The target is the C-terminal domain of the splicing factor Cactin, with this sequence: MVAEEQALQREARKGMTDEEAEFSVEASLDNQVYLWSDKYRPRKPRYFNRVHTGFEWNKYNQTHYDMDNPPPKIVQGYKFNIFYPDLIDKSTTPEYFLTSCPDNRDFAILRFHAGPPYEDIAFKIVNREWEYSYKRGFRCQFHNNIFQLWFHFKRYRYRR

The site is a patch of strands and adjoining loops, rich in aromatic side chains. We approach it with a helical minibinder of 83 residues, which starts as: SEEEEELYNRIKTNARMFLRSLRNHEGGGPGKISRSEVFDLLKDMVKEIKSESSGDDDDDDDDEKLSEEYYELIKQMVKDFFQ

The target's strands present E95 to L98, R139 to H143, and F147, while its loops supply T93, P94, W130, Y132 to K135, and F138. Any residue numbered above 83 is the target's; the rest are the binder's. Every structure and binding effect here is computed, and none is measured. Each trial mutates the best design so far, the parent sequence.

Suppose R20Y and S21K were introduced into the binder's first helix. R20 hydrogen-bonds to the target's T93 and P94 and forms a salt bridge with E95, while S21 rests against Y96. What would happen to binding? It would probably weaken drastically. The model finds no reliable placement for this variant. Losing arginine's polar contacts or crowding a lysine into serine's space could each be responsible.

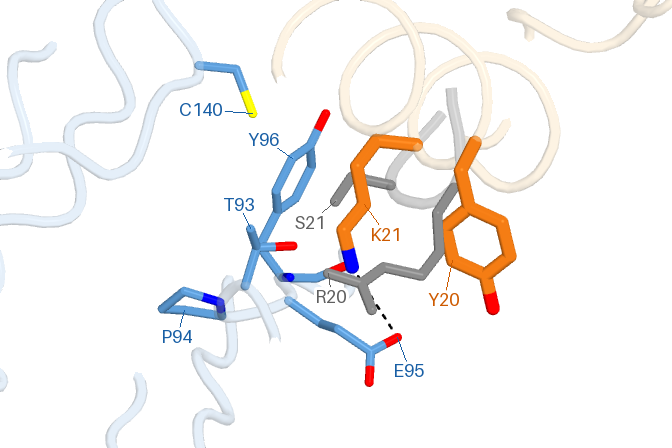
R20Y and S21K beside the target's T93 to Y96, with old side chains gray, new ones orange and target residues blue. In every panel, a dashed line is a polar contact in that particular model; only those that persist from model to model count as bonds in the text.

E26 contacts the target's L98, T99 and S100, and E52, on the second helix, pairs with R139. Do E26D and E52N leave binding unchanged? Yes, essentially unchanged in the prediction. D26 keeps the same contacts, while N52 has no lasting partner, so that salt bridge seems dispensable. We keep the starting design.

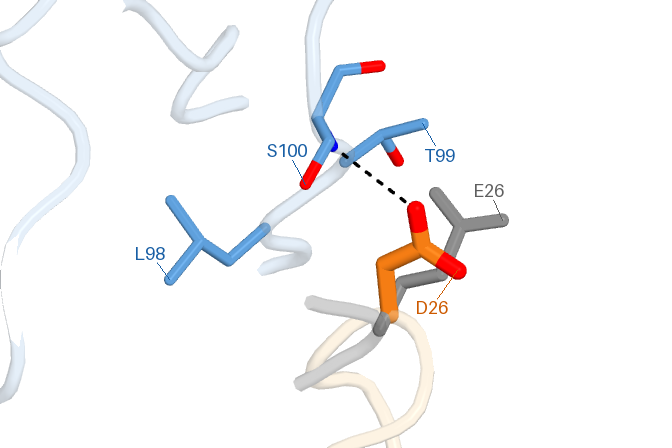
E26D beside the target's L98, T99 and S100.

Now take R20K, S21N and E37Q. R20 again engages T93, P94 and E95, S21 touches Y96, and E37 has no steady partner. Which direction does the affinity move? Upward, by prediction, and this becomes the parent sequence. K20 still reaches T93 and E95, though without the salt bridge, and Q37 stays out of contact. N21 hydrogen-bonds to the backbone of P94 and Y96. An amide suits exposed backbone, which makes N21 a plausible contributor, but the mutations are not tested separately.

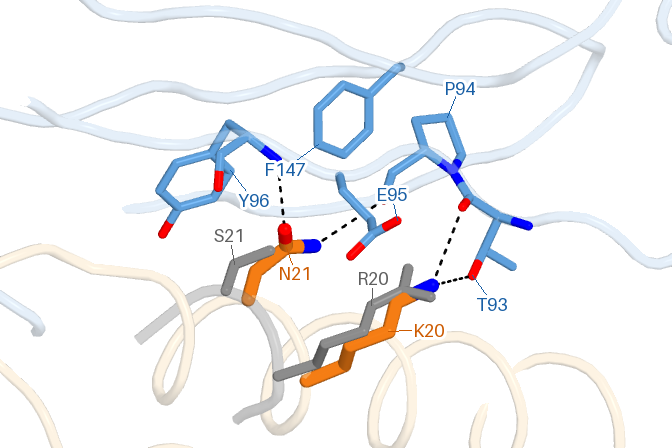
R20K and S21N beside the target's T93 to Y96 and F147.

R10 hydrogen-bonds to Q141 and leans on H143, M17 lies across T93, C140 to F142 and F147, and E26 bonds to the backbone of S100. Could you say whether, after R10E, M17A and E26D, the binder attaches better? No, it is predicted to attach less well. E10 loses contact and A17 reaches only T93. Since E26D was tolerated earlier, the charge reversal and the lost nonpolar bulk are the likelier causes.

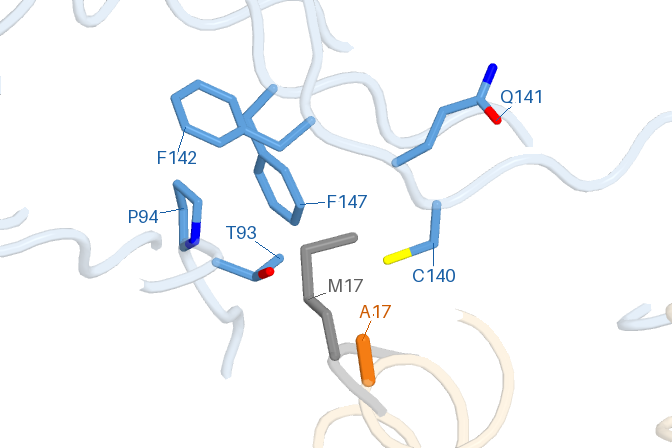
M17A beside the target's T93, C140 to F142 and F147.

Suppose we introduce N14Q, N24I and M45I. N14 bonds to the backbone of F142, N24 bonds to E95 and touches F97, and M45 sits against Y134. What would happen? Binding would probably weaken. Q14 keeps its backbone bond and I45 still meets Y134, but I24 can only rest against E95 and F97. Its missing hydrogen bond may account for part of the loss.

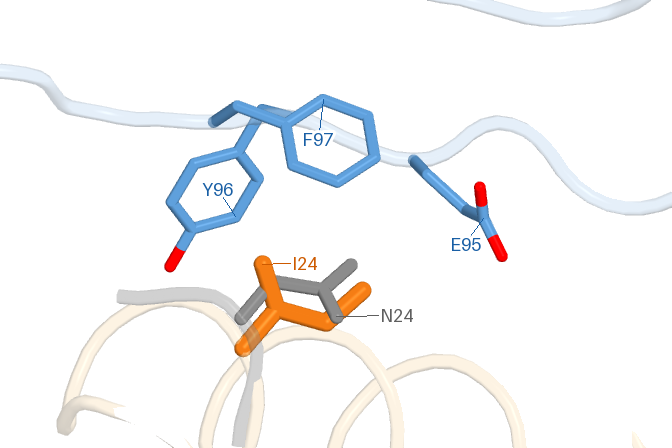
N24I beside the target's E95, Y96 and F97.

Do R10H and M45N leave binding unchanged, given that R10 engages Q141 and H143 and M45 covers Y134? No, predicted binding goes down sharply. H10 has no steady contact. N45 still touches Y134 and even bonds to the backbone of Y132 and Y134, but those bonds may be poor compensation for arginine's reach and methionine's nonpolar surface.

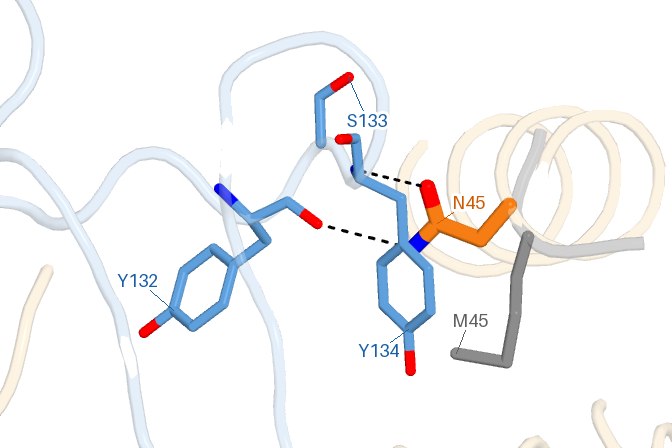
M45N beside the target's Y132 to Y134, with the parent overlaid on the new pose.

N14 and E26 bond to the backbone of F142 and S100 respectively, and E48 touches Y134 and pairs with R139. Which way does affinity move with N14L, E26A and E48Q? Downward, in the model. L14 merely touches Q141, A26 contacts nothing steadily, and Q48 keeps Y134 without the salt bridge. R10 also lets go of the target, so the cost may be spread over several positions.

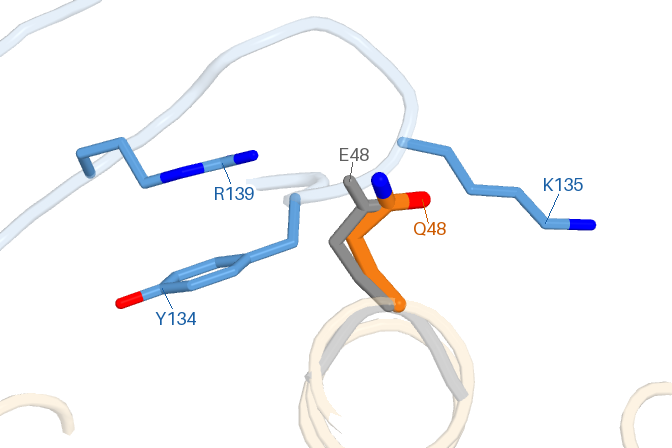
E48Q beside the target's Y134, K135 and R139, with the parent overlaid on the new pose.

L22 lies against Y132, L41 nestles among Y132, Y134 and F138, and I49 only grazes Q141. After L22M, L41R and I49T, does the binder attach better? No, it is expected to attach far less well, and no dependable pose emerges. A long, charged arginine replacing leucine in that aromatic cluster is a reasonable suspect, though the other mutations may contribute.

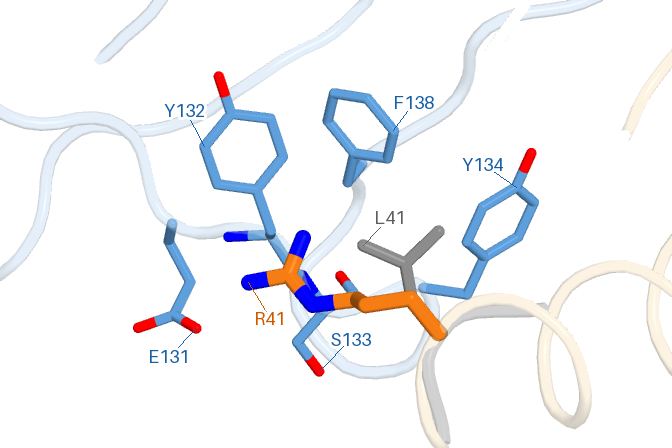
L41R beside the target's Y132, Y134 and F138, with the variant overlaid on the parent's pose.

K20 bonds to T93 and touches E95, while E48 meets Y134 and R139. What would happen if we introduced K20I and E48L? Binding would probably weaken a great deal. I20 still touches E95, and L48 touches Y134 and R139, but the hydrogen bond and salt bridge are gone. Nonpolar groups beside charged partners may cover them without replacing the water they displace.

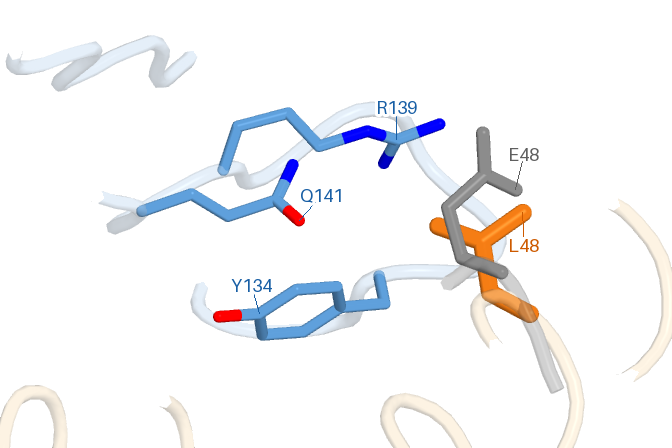
E48L beside the target's Y134, R139 and Q141.

Consider K20F, E48D and I49V, again with K20 at T93 and E95, E48 at Y134 and R139, and I49 skimming Q141. Is binding unchanged? No, the prediction drops steeply, with no trustworthy pose to inspect. As with tyrosine and isoleucine, position 20 loses its positive charge near E95, though each time other mutations come along.

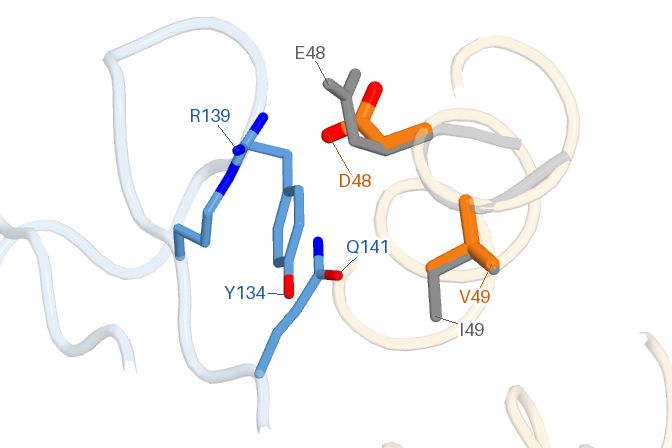
E48D and I49V beside the target's Y134, R139 and Q141, with the variant overlaid on the parent's pose.

M17 spans T93, C140 to F142 and F147, and E26 bonds to the backbone of S100. Which direction does affinity move with M17V and E26M? Upward, by prediction, and both mutations enter the parent sequence. V17 keeps T93, C140 and Q141, and M26 now lies against Y132. Methionine suits an aromatic ring, and a compact valine may let the helix settle more comfortably, but we cannot divide the credit. In this model E48 also trades R139 for K135.

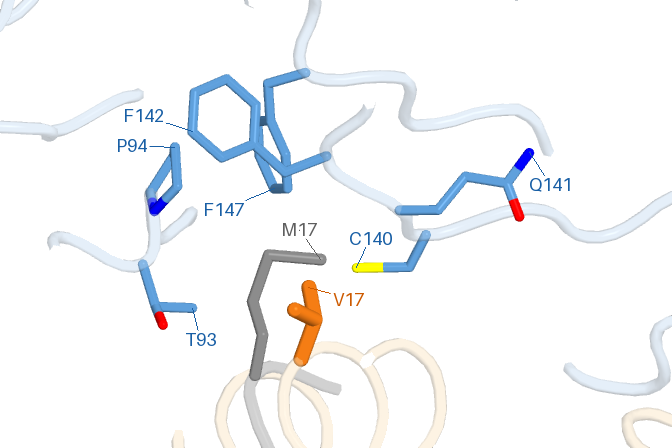
M17V beside the target's T93, C140 to F142 and F147.

K20 now rests on T93 and E95, N21 bonds to the backbone of P94 and Y96, and D44 bonds to S133 and touches K135. Can you tell whether K20D, N21D and D44E make the binder attach better? No, predicted attachment is far poorer, and the model cannot place the binder with confidence. The two aspartates probably repel E95, and D21 lacks the amide that donates a hydrogen bond to backbone.

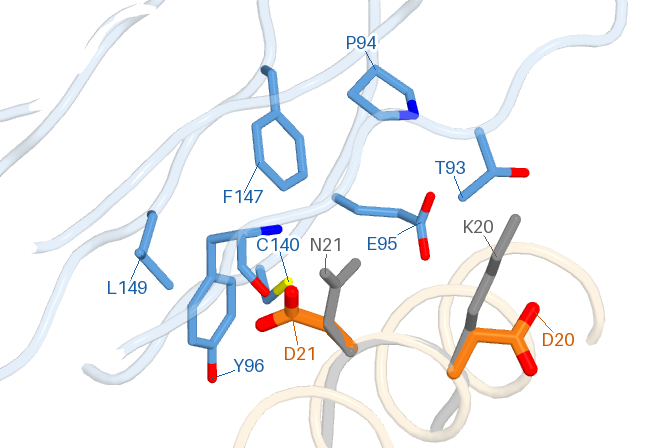
K20D and N21D beside the target's T93 to Y96, with the variant overlaid on the parent's pose.

Suppose we make R10W, V17I and E48K. R10 touches H143, V17 touches T93, C140 and Q141, and E48 touches Y134 and K135. What would happen to binding? Probably little change at all, so the parent sequence stays. W10 keeps H143, I17 keeps T93 and C140, and K48 keeps Y134. Position 48 apparently needs no negative charge in this parent, which cautions against blaming earlier losses on its salt bridge alone.

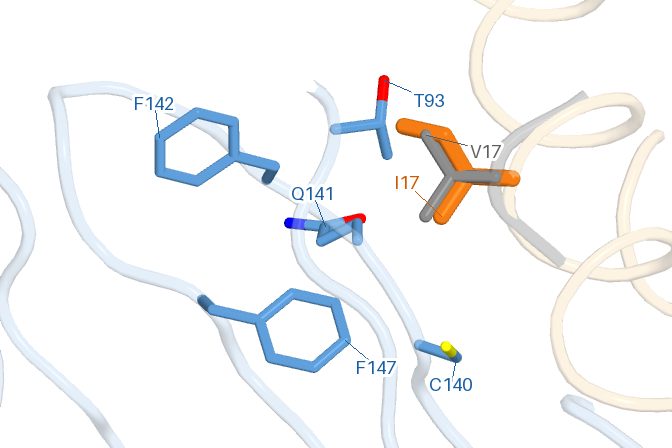
V17I beside the target's T93, C140 to F142 and F147.

N21 holds the backbone of P94 and Y96, and E48 lies against Y134 and K135. Do N21F and E48Y leave binding unchanged? No, computed binding falls a long way. Y48 touches Y134 and bonds to R139. F21 meets Y96, W130 and Y132 but gives up the backbone bonds, and K20 loses T93 and E95. The ring may be too large for the space, pushing neighboring contacts apart.

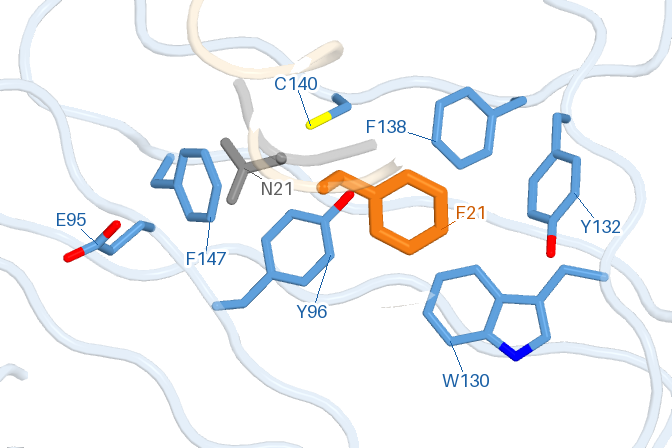
N21F beside the target's Y96, W130 and Y132.

N24 bonds to E95 and touches F97, and L41 lies on Y132 and S133. Where does affinity go with N24H and L41R? Far downward, in the prediction. H24 has no steady contact and R41 keeps only Y132, while M26 loses Y132 and D44 its bond to S133. Both L41R variants fare badly, suggesting that arginine disturbs this loop, though it is never tested alone.

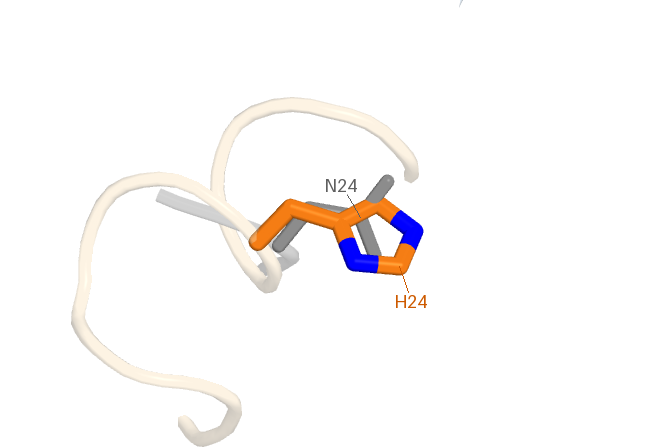
N24H, with the parent overlaid on the new pose.

N14 now only brushes Y134, C140 and Q141, and M77, on the third helix, has no steady target contact. After N14Q and M77L, would you say the binder attaches better? No, it is predicted to attach about as before. Q14 touches Q141 and bonds to the backbone of F142, while L77 makes no lasting contact. The added bond brings no evident gain, and the parent sequence stands.

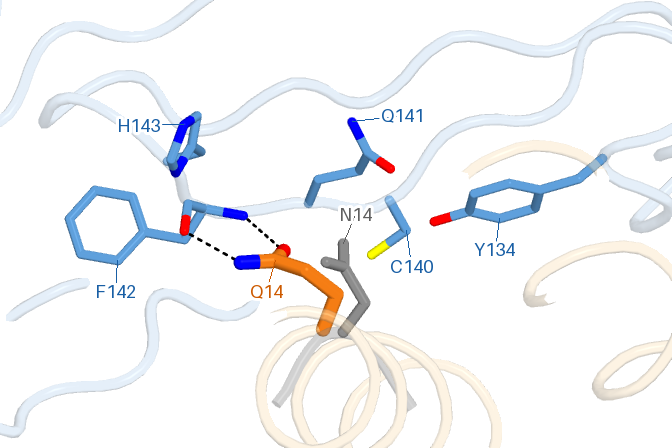
N14Q beside the target's Y134 and C140 to H143.

The best design therefore carries M17V, R20K, S21N, E26M and E37Q. It is predicted to bind far better than the start, with a confidently modelled interface: SEEEEELYNRIKTNARVFLKNLRNHMGGGPGKISRSQVFDLLKDMVKEIKSESSGDDDDDDDDEKLSEEYYELIKQMVKDFFQ

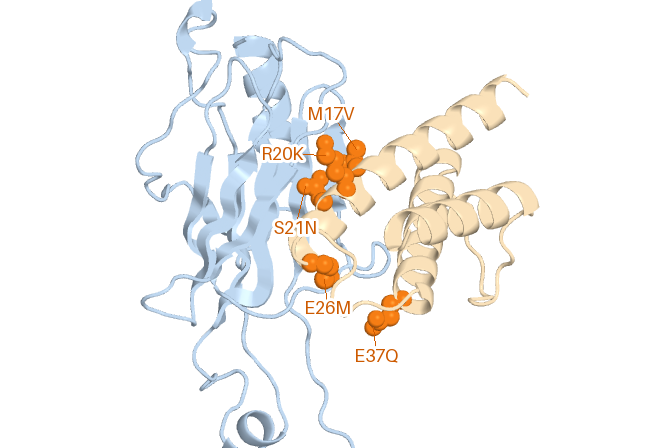
The final complex, with the target pale blue, the binder pale orange and side chains that differ from the start as orange spheres.

So what does this target want? Along its T93 to F97 stretch, the predictions favor polar partners: a long, positive side chain at binder position 20, an asparagine at 21 to bond with backbone, and another at 24 facing E95. They favor a medium nonpolar residue, valine or isoleucine, at 17. Around the target's Y132 and Y134, they favor nonpolar packing from F18, L22, M26, L41 and M45, with H25 bonding to Y96 and Y132 and D44 to S133. F18 and H25 are never varied, so their roles rest on modelled contacts alone.

Positions 10, 14 and 48 accept some substitutions, and the salt bridge from 52 appears optional. The predictions argue against acidic or aromatic residues at 20 and 21, a nonpolar residue at 20, arginine at 41, alanine at 17, asparagine at 45, and giving up the asparagine at 24. Because every trial combines mutations, each of these preferences remains an inference.